The target is FliW, a bacterial flagellar assembly factor. The site considered here is a face of β-strands bordered by loops and short helices, which an 84-residue minibinder covers with two of its helices and with stretches of loop. All structures and effects described come from computational prediction, not measurement, and may not reflect real binding.

The target sequence is: MRKRELKVAQDSAAPKSGQNEGREKEVLIETSRFGEIEVDENRIIHFPEGILGFPQEKKFVILEHKPGSPFCWLQSVNSPELAFVMMNPLMVKKDYLEAFPASEKRLLEGDEGKHMALFAFVTIPRGQARKMSINLLGPILININKKTGRQLVLANSCFSTRQPVFPDSE

The starting binder sequence is: MSIKDLPDKFALGLLIDMGGKGVNEPEDEEEDEEENKRAVKAIKEYGKKRFGLTEEELEPSKQKVASKEFWDFILKLQRELLGQ

Folding the sequences together gives this model.
């Protein structure tokens, strides 16, 4: 029962062991801003610890913004109204990883790091694109292959939760 | 267009997608449709003047689930930012 309500029915997936073919298993996700979206179940990103302030939100999908855009949406699967805009914080601070603990920095290096995406949440005041800020204290790491994500807290850093993206902006 | 202009250019699209409301702002913006309409109009005028955007480029985007091509783009951008 439960295995069929949130996802493409698992028991409708023909076993094709030895062929490595996954069946498309689509679920319908409601979003307050974008309507209903059909999502292949294998594109759901699992956040076992949730997001700070939202520990119960453990399933998200990534929605593209526009071709060439540095932004994307982190949309909750279970809460239609909950979504975050993200961009790579290295676009704002090129030496950002120097403040990471060594264990976290290693996740972005080597062969495993080739599948790790780094993001941080942005805030854009109404009508004021150039007053955009980015949360450098609590970045997001997504393992694209494992379909897992987590939010770090760089507690020993001096990073701001509202770092201006454009230093000369008002 | 420099790389530093990319967030500025595309943030305009995000604000248009929000119907003139802010992104990730704590507020109780109710149904002030006229203020939102003025904001969208101002955003479009700025985008045309600053970046030469066409009406089509200023239309609300249609969100879709991240494709393999999207992840390839994001990871390539990240590698370039890391100097790899």
């Amino acid at each position: 029962m439960r295995k069929r309500e949130l996802k493409v029915a698992q028991d409708s997936a023909a076993p094709k062991s030895g062929q490595n073919e996954g069946r498309e298993k689509e679920v319908l996700i409601e979003t307050s801003r974008f309507g209903e979206i059909e999502v292949d179940e294998n594109r759901i990103i699992h956040f076992p610890e949730g997001i700070l302030g939202f520990p119960q939100e453990k399933k998200f999908v990534i929605l593209e913004h526009k071709p060439g855009s540095p932004f994307c949406w982190l949309q909750s699967v279970n809460s239609p109204e909950l979504a975050f805009v993200m961009m790579n914080p290295l676009m704002v601070k090129k030496d950002y990883l120097e403040a990471f603990p060594a264990s976290e920095k290693r996740l972005l290096e080597g062969d495993e790091g080739k599948h790790m995406a780094l993001f941080a949440f942005v805030t854009i005041p109404r009508g004021q694109a150039r007053k955009m800020s980015i949360n450098l204290l609590g970045p997001i790491l997504i393992n694209i292959n494992k379909k897992t994500g987590r939010q770090l807290v760089l507690a020993n850093s001096c990073f701001s939760t509202r770092q201006p993206v454009f230093p000369d902006s008002e | 267009m420099s790389i530093k202009d990319l967030p500025d250019k595309f943030a305009l699209g995000l604000l248009i997608d929000m119907g003139g409301k802010g992104v990730n702002e704590p507020e109780d913006e109710e149904e002030d449709e006229e203020e939102n309409k003025r904001a969208v109009k101002a955003i479009k005028e700025y985008g045309k003047k600053r970046f030469g955007l066409t009406e089509e480029e200023l239309e609300p985007s249609k969100q879709k689930v991240a494709s393999k091509e999207f992840w390839d783009f994001i990871l390539k951008l990240q590698r370039e930012l890391l100097g790899q």

Each candidate carries one swap and is compared with the working design, the best found up to that point.

The first candidate, L15→H, is predicted to destabilize the complex severely. In the binder's first helix, L15 rests against target I124, G127 and A129, whereas histidine only grazes target T123 in a binder that now sits differently. A polar ring probably suits this nonpolar patch poorly, and leucine stays.

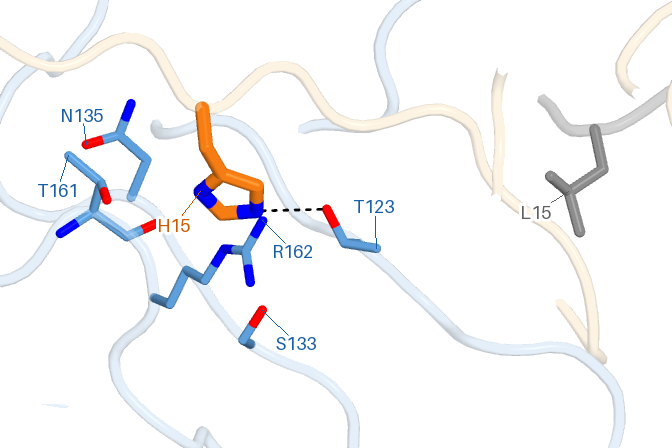
L15→H near target T123, S133 and N135, with the old binder laid onto the new pose, the old side chain gray, the new one orange and target residues blue. Here and below, any dashes link polar atoms that lie close in one sampled model; the text goes by what most predictions agree on, which may be fewer bonds.

The N36→F candidate looks like a large step backward in the model. N36, in the second helix, hydrogen-bonds to target R126, which a phenyl ring cannot do. The binder shifts, F36 brushes target V85, and binder A11 and M18 lose their contacts with target A129 and W73. The missing bond or the added bulk could be responsible, and asparagine is retained.

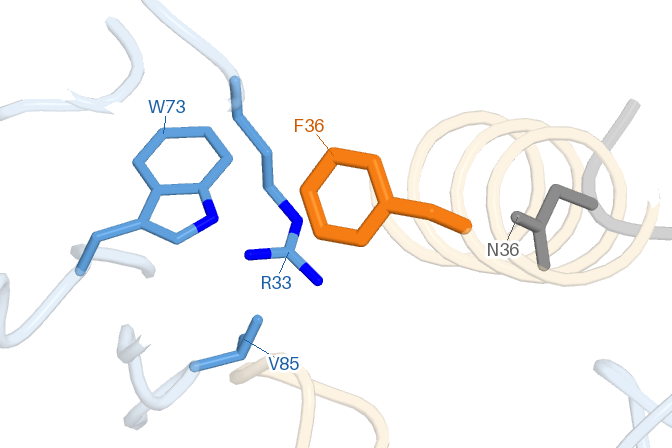
N36→F with target R33, W73 and V85, the old binder laid onto the new pose.

L81→N is expected to weaken binding. From the third helix, L81 lies against target N88, L90 and M91, while asparagine keeps only L90. A shorter, polar side chain presumably covers this largely hydrophobic surface less well, so the swap is dropped.

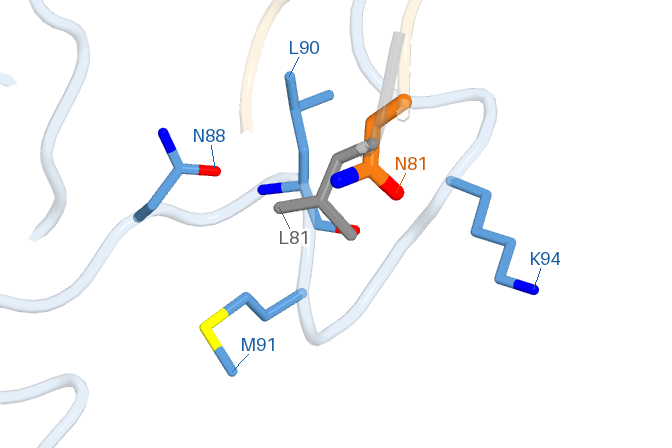
L81→N beside target N88, L90 and M91.

The predicted outcome of Q63→P is a more stable complex. Q63 lies in the loop before the third helix and touches target F34 and L63; proline keeps both and adds target W73. Binder K62 also gains a hydrogen bond to the backbone of target F34, while binder E59 and S61 lose contact with target K66. Proline's nonpolar ring plausibly suits this aromatic patch and may also stiffen the loop. This candidate becomes the working design.

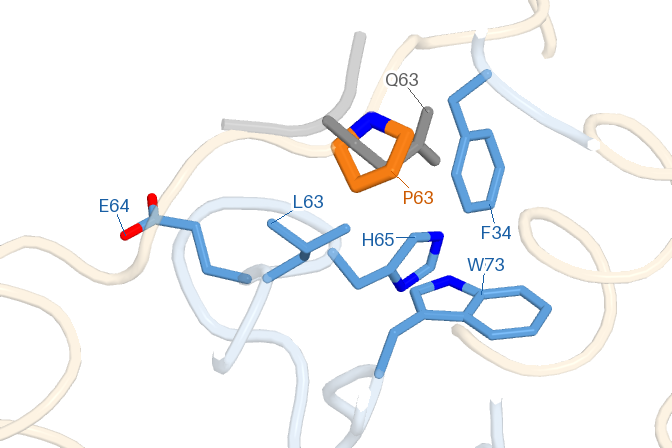
Q63→P with target F34, L63 and W73.

In the same loop, A66→N looks like a step backward in the prediction. A66 bonds through its backbone to target R43 and I62 and nestles against I62. Asparagine preserves all this and adds a hydrogen bond to the I62 backbone, so the local contacts do not explain the result. Elsewhere, binder K62 loses its new bond to target F34, hinting at a disturbed loop. Alanine remains.

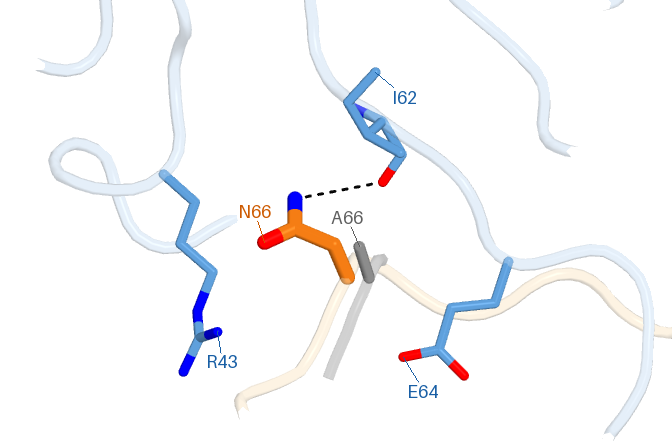
A66→N beside target R43, I62 and E64.

E27→A should leave binding about unchanged, according to the model. Neither side chain makes steady contact with the target from this position in the loop after the first helix, so the charge appears dispensable. The working design is unaltered.

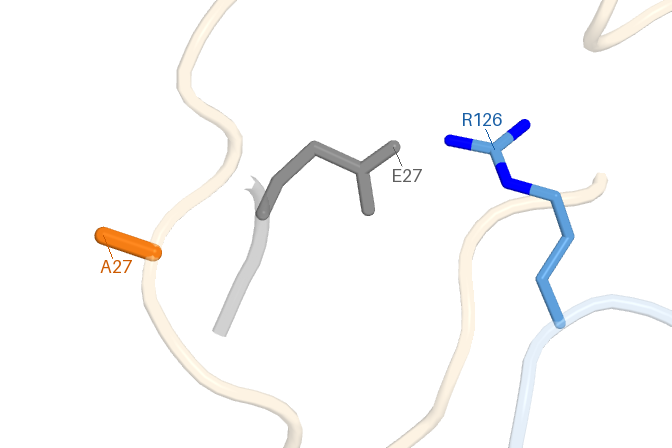
E27→A with target R126.

I74→V is predicted to leave the complex about as stable as before. Both residues lean on target F119 from the third helix, which suggests that isoleucine's extra carbon adds little. Valine is not adopted.

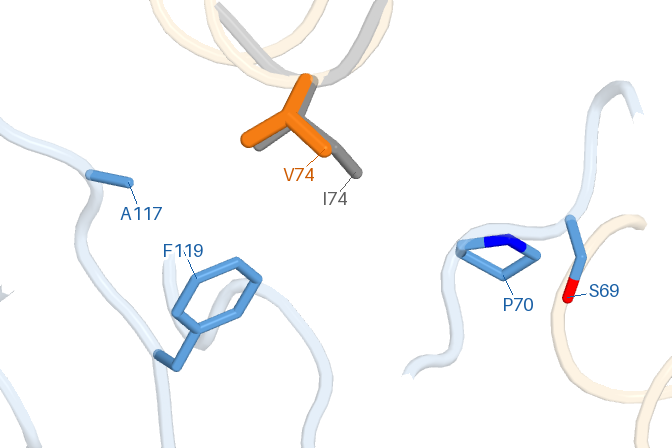
I74→V with target A117 and F119.

The F10→L candidate appears far worse in the model. F10, in the first helix, lies along the target loop from H65 to F71. Leucine still meets S69, P70 and F71 but loses H65, K66 and G68, and binder L6 and L77 slip off target M91. Hydrophobicity alone seems insufficient where a broad, flat ring can span the loop. Phenylalanine is kept.

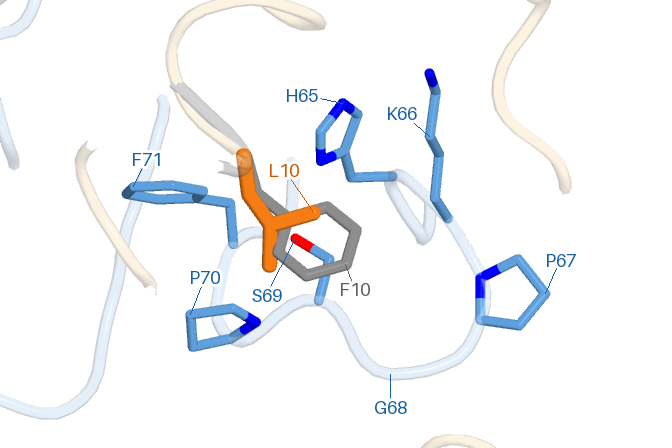
F10→L against the target loop from H65 to F71.

Weaker binding is expected from F70→R. Early in the third helix, F70 sits against target I62, E64 and C72. Arginine keeps E64 and hydrogen-bonds to the backbone of target S69 and F71, but gives up I62 and C72, while binder S67 loses its bonds to target E64. The new polar contacts apparently fail to repay these losses, and the swap is discarded.

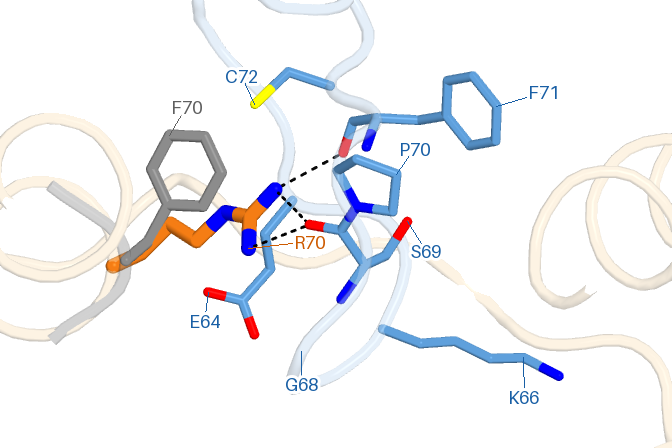
F70→R with target E64, S69, F71 and C72.

The computed outcome of E25→L is an essentially unchanged complex. The loop residue E25 touches target P125 and bonds to the backbone of target R126, whereas leucine merely skims target T123. Those contacts seem to contribute little, though with no gain the glutamate stays.

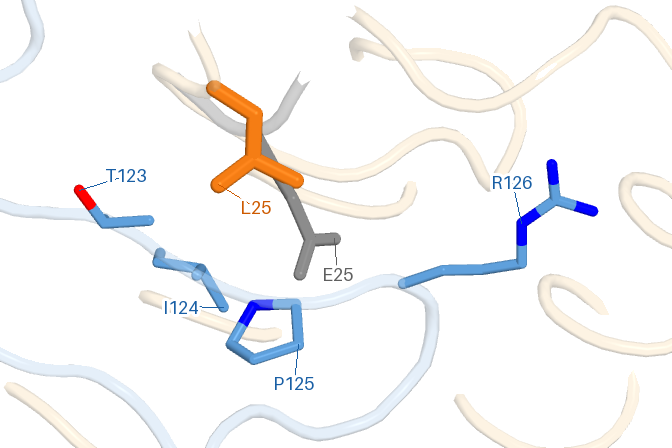
E25→L near target T123, P125 and R126.

L6→M looks neutral in the prediction. Both side chains reach target P70 and M91 from the first helix, as might be expected of similarly sized nonpolar residues. It is not carried forward.

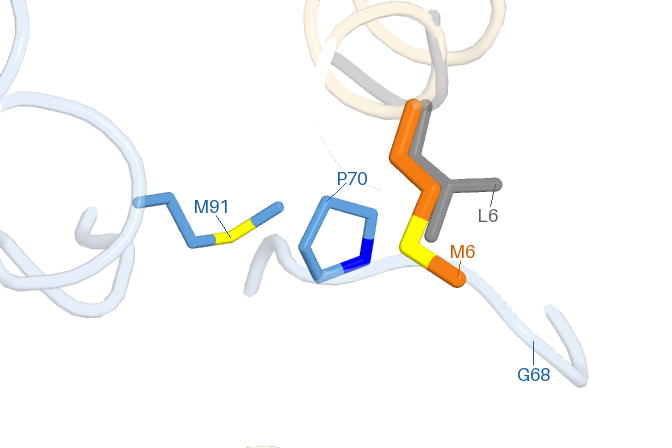
L6→M with target P70 and M91.

P7→I is expected to strengthen binding. P7, in the first helix, contacts target M87, M91 and M132, and isoleucine extends this set to V165 and F166. Binder I3 now meets target M91, and binder K4 lies against target F166 and bonds to the V165 backbone, although binder L6 and A11 lose some packing. The larger side chain probably fills this hydrophobic pocket better, and removing proline may also regularize the helix. The swap joins Q63→P in the working design.

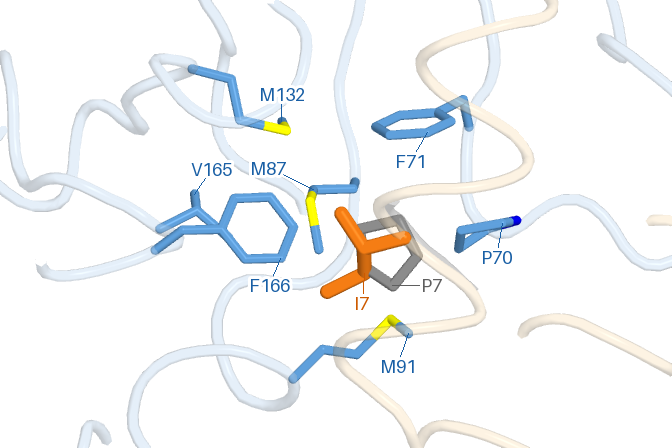
P7→I among target M87, M91, M132, V165 and F166.

Tried again beside I7, L6→M is predicted to leave the stability of the complex much the same. L6 now only skirts target G68, P70 and M91, and methionine settles against P70. The position appears peripheral, and leucine is retained.

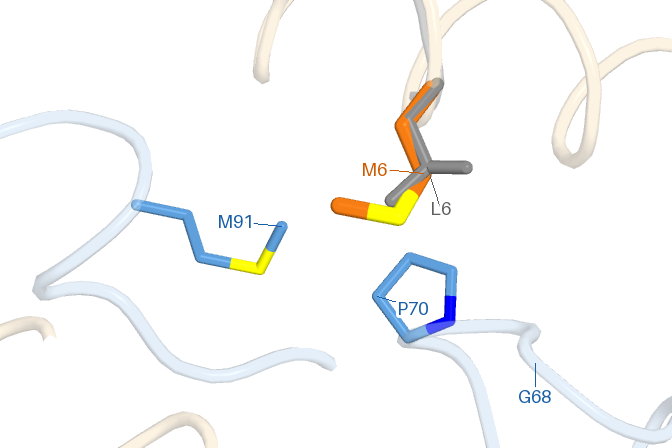
L6→M in the I7 design, with target G68, P70 and M91.

The L75→W candidate appears level with the working design in the model. L75, in the third helix, touches target A117 and I144, while tryptophan lies against target K114 and H115 instead. The larger ring seems to trade one patch for another without net benefit, and is not kept.

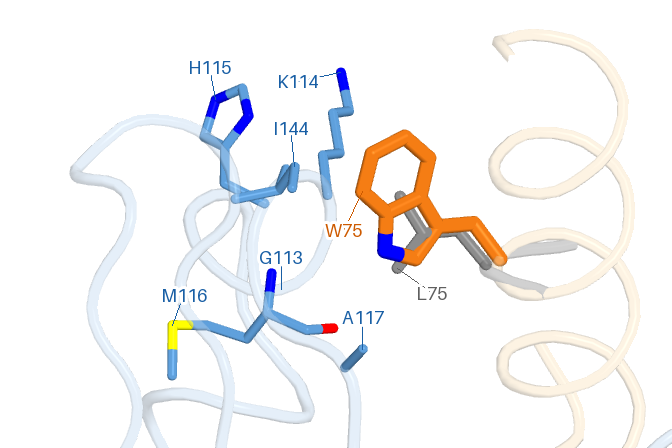
L75→W with target K114, H115, A117 and I144.

Little change in binding is expected from E35→K. In the second helix, E35 forms a salt bridge with target R126; lysine loses the bridge yet still lies against the arginine. Tolerance of a charge reversal suggests that this pairing, perhaps weakened by solvent, matters little. Glutamate remains.

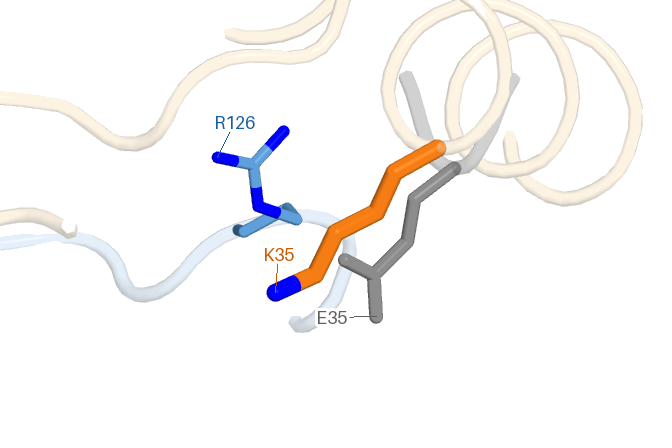
E35→K beside target R126.

The predicted outcome of I74→T is a complex of similar stability. Threonine maintains the contact with target F119, although binder F73 loses touch with target G68. As with valine, a smaller β-branched residue seems sufficient, even one bearing a hydroxyl. The swap is not adopted.

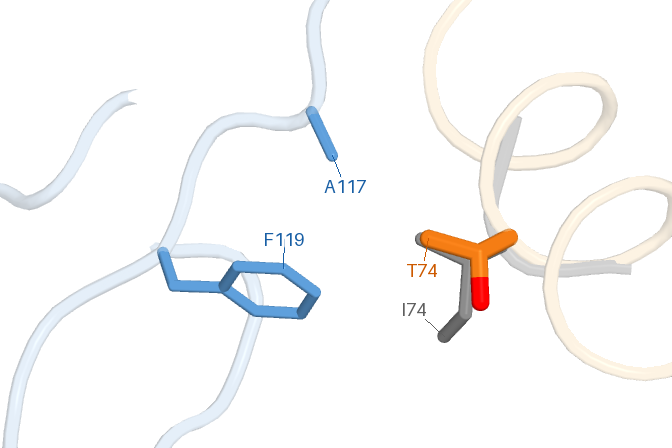
I74→T with target A117 and F119.

The best design overall is therefore Q63→P + P7→I, predicted to be far better than the start and to have a confidently modelled interface. Its sequence is: MSIKDLIDKFALGLLIDMGGKGVNEPEDEEEDEEENKRAVKAIKEYGKKRFGLTEEELEPSKPKVASKEFWDFILKLQRELLGQ

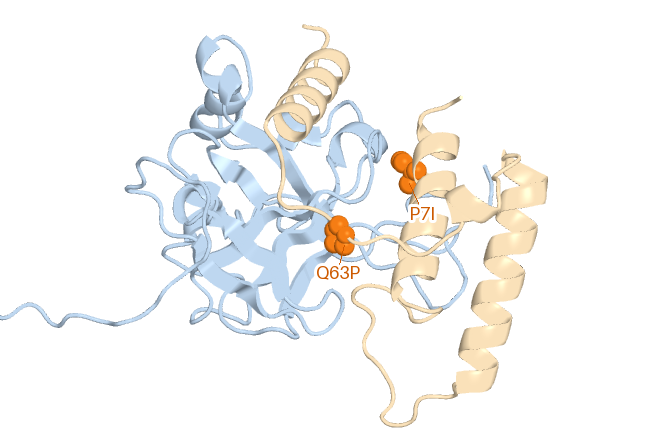
The whole final complex, with the target pale blue, the binder pale orange and the side chains changed by Q63→P + P7→I as orange spheres.

Against FliW, the predictions favor well-fitted nonpolar side chains at several positions. The binder's first helix does best with isoleucine at 7 in the methionine-rich pocket, phenylalanine at 10 along the target's H65–F71 loop, and leucine at 15 against target I124 and A129. The loop before the third helix benefits from proline at 63, beside target F34 and W73, and prefers alanine to asparagine at 66. The third helix favors phenylalanine at 70 against target I62 and C72, and leucine at 81 against target L90 and M91. Among polar residues, binder N36, which bonds to target R126, appears worth keeping. Binder L14, V23, W71 and Q78 also make extensive contacts but were never varied.

Binder positions 6, 25, 27, 35, 74 and 75 tolerate the swaps tried without a predicted gain. What the predictions disfavor is a polar or charged residue at 15, 70 or 81, even one that adds hydrogen bonds, a smaller aliphatic side chain in place of the ring at 10, and a bulky aromatic at 36.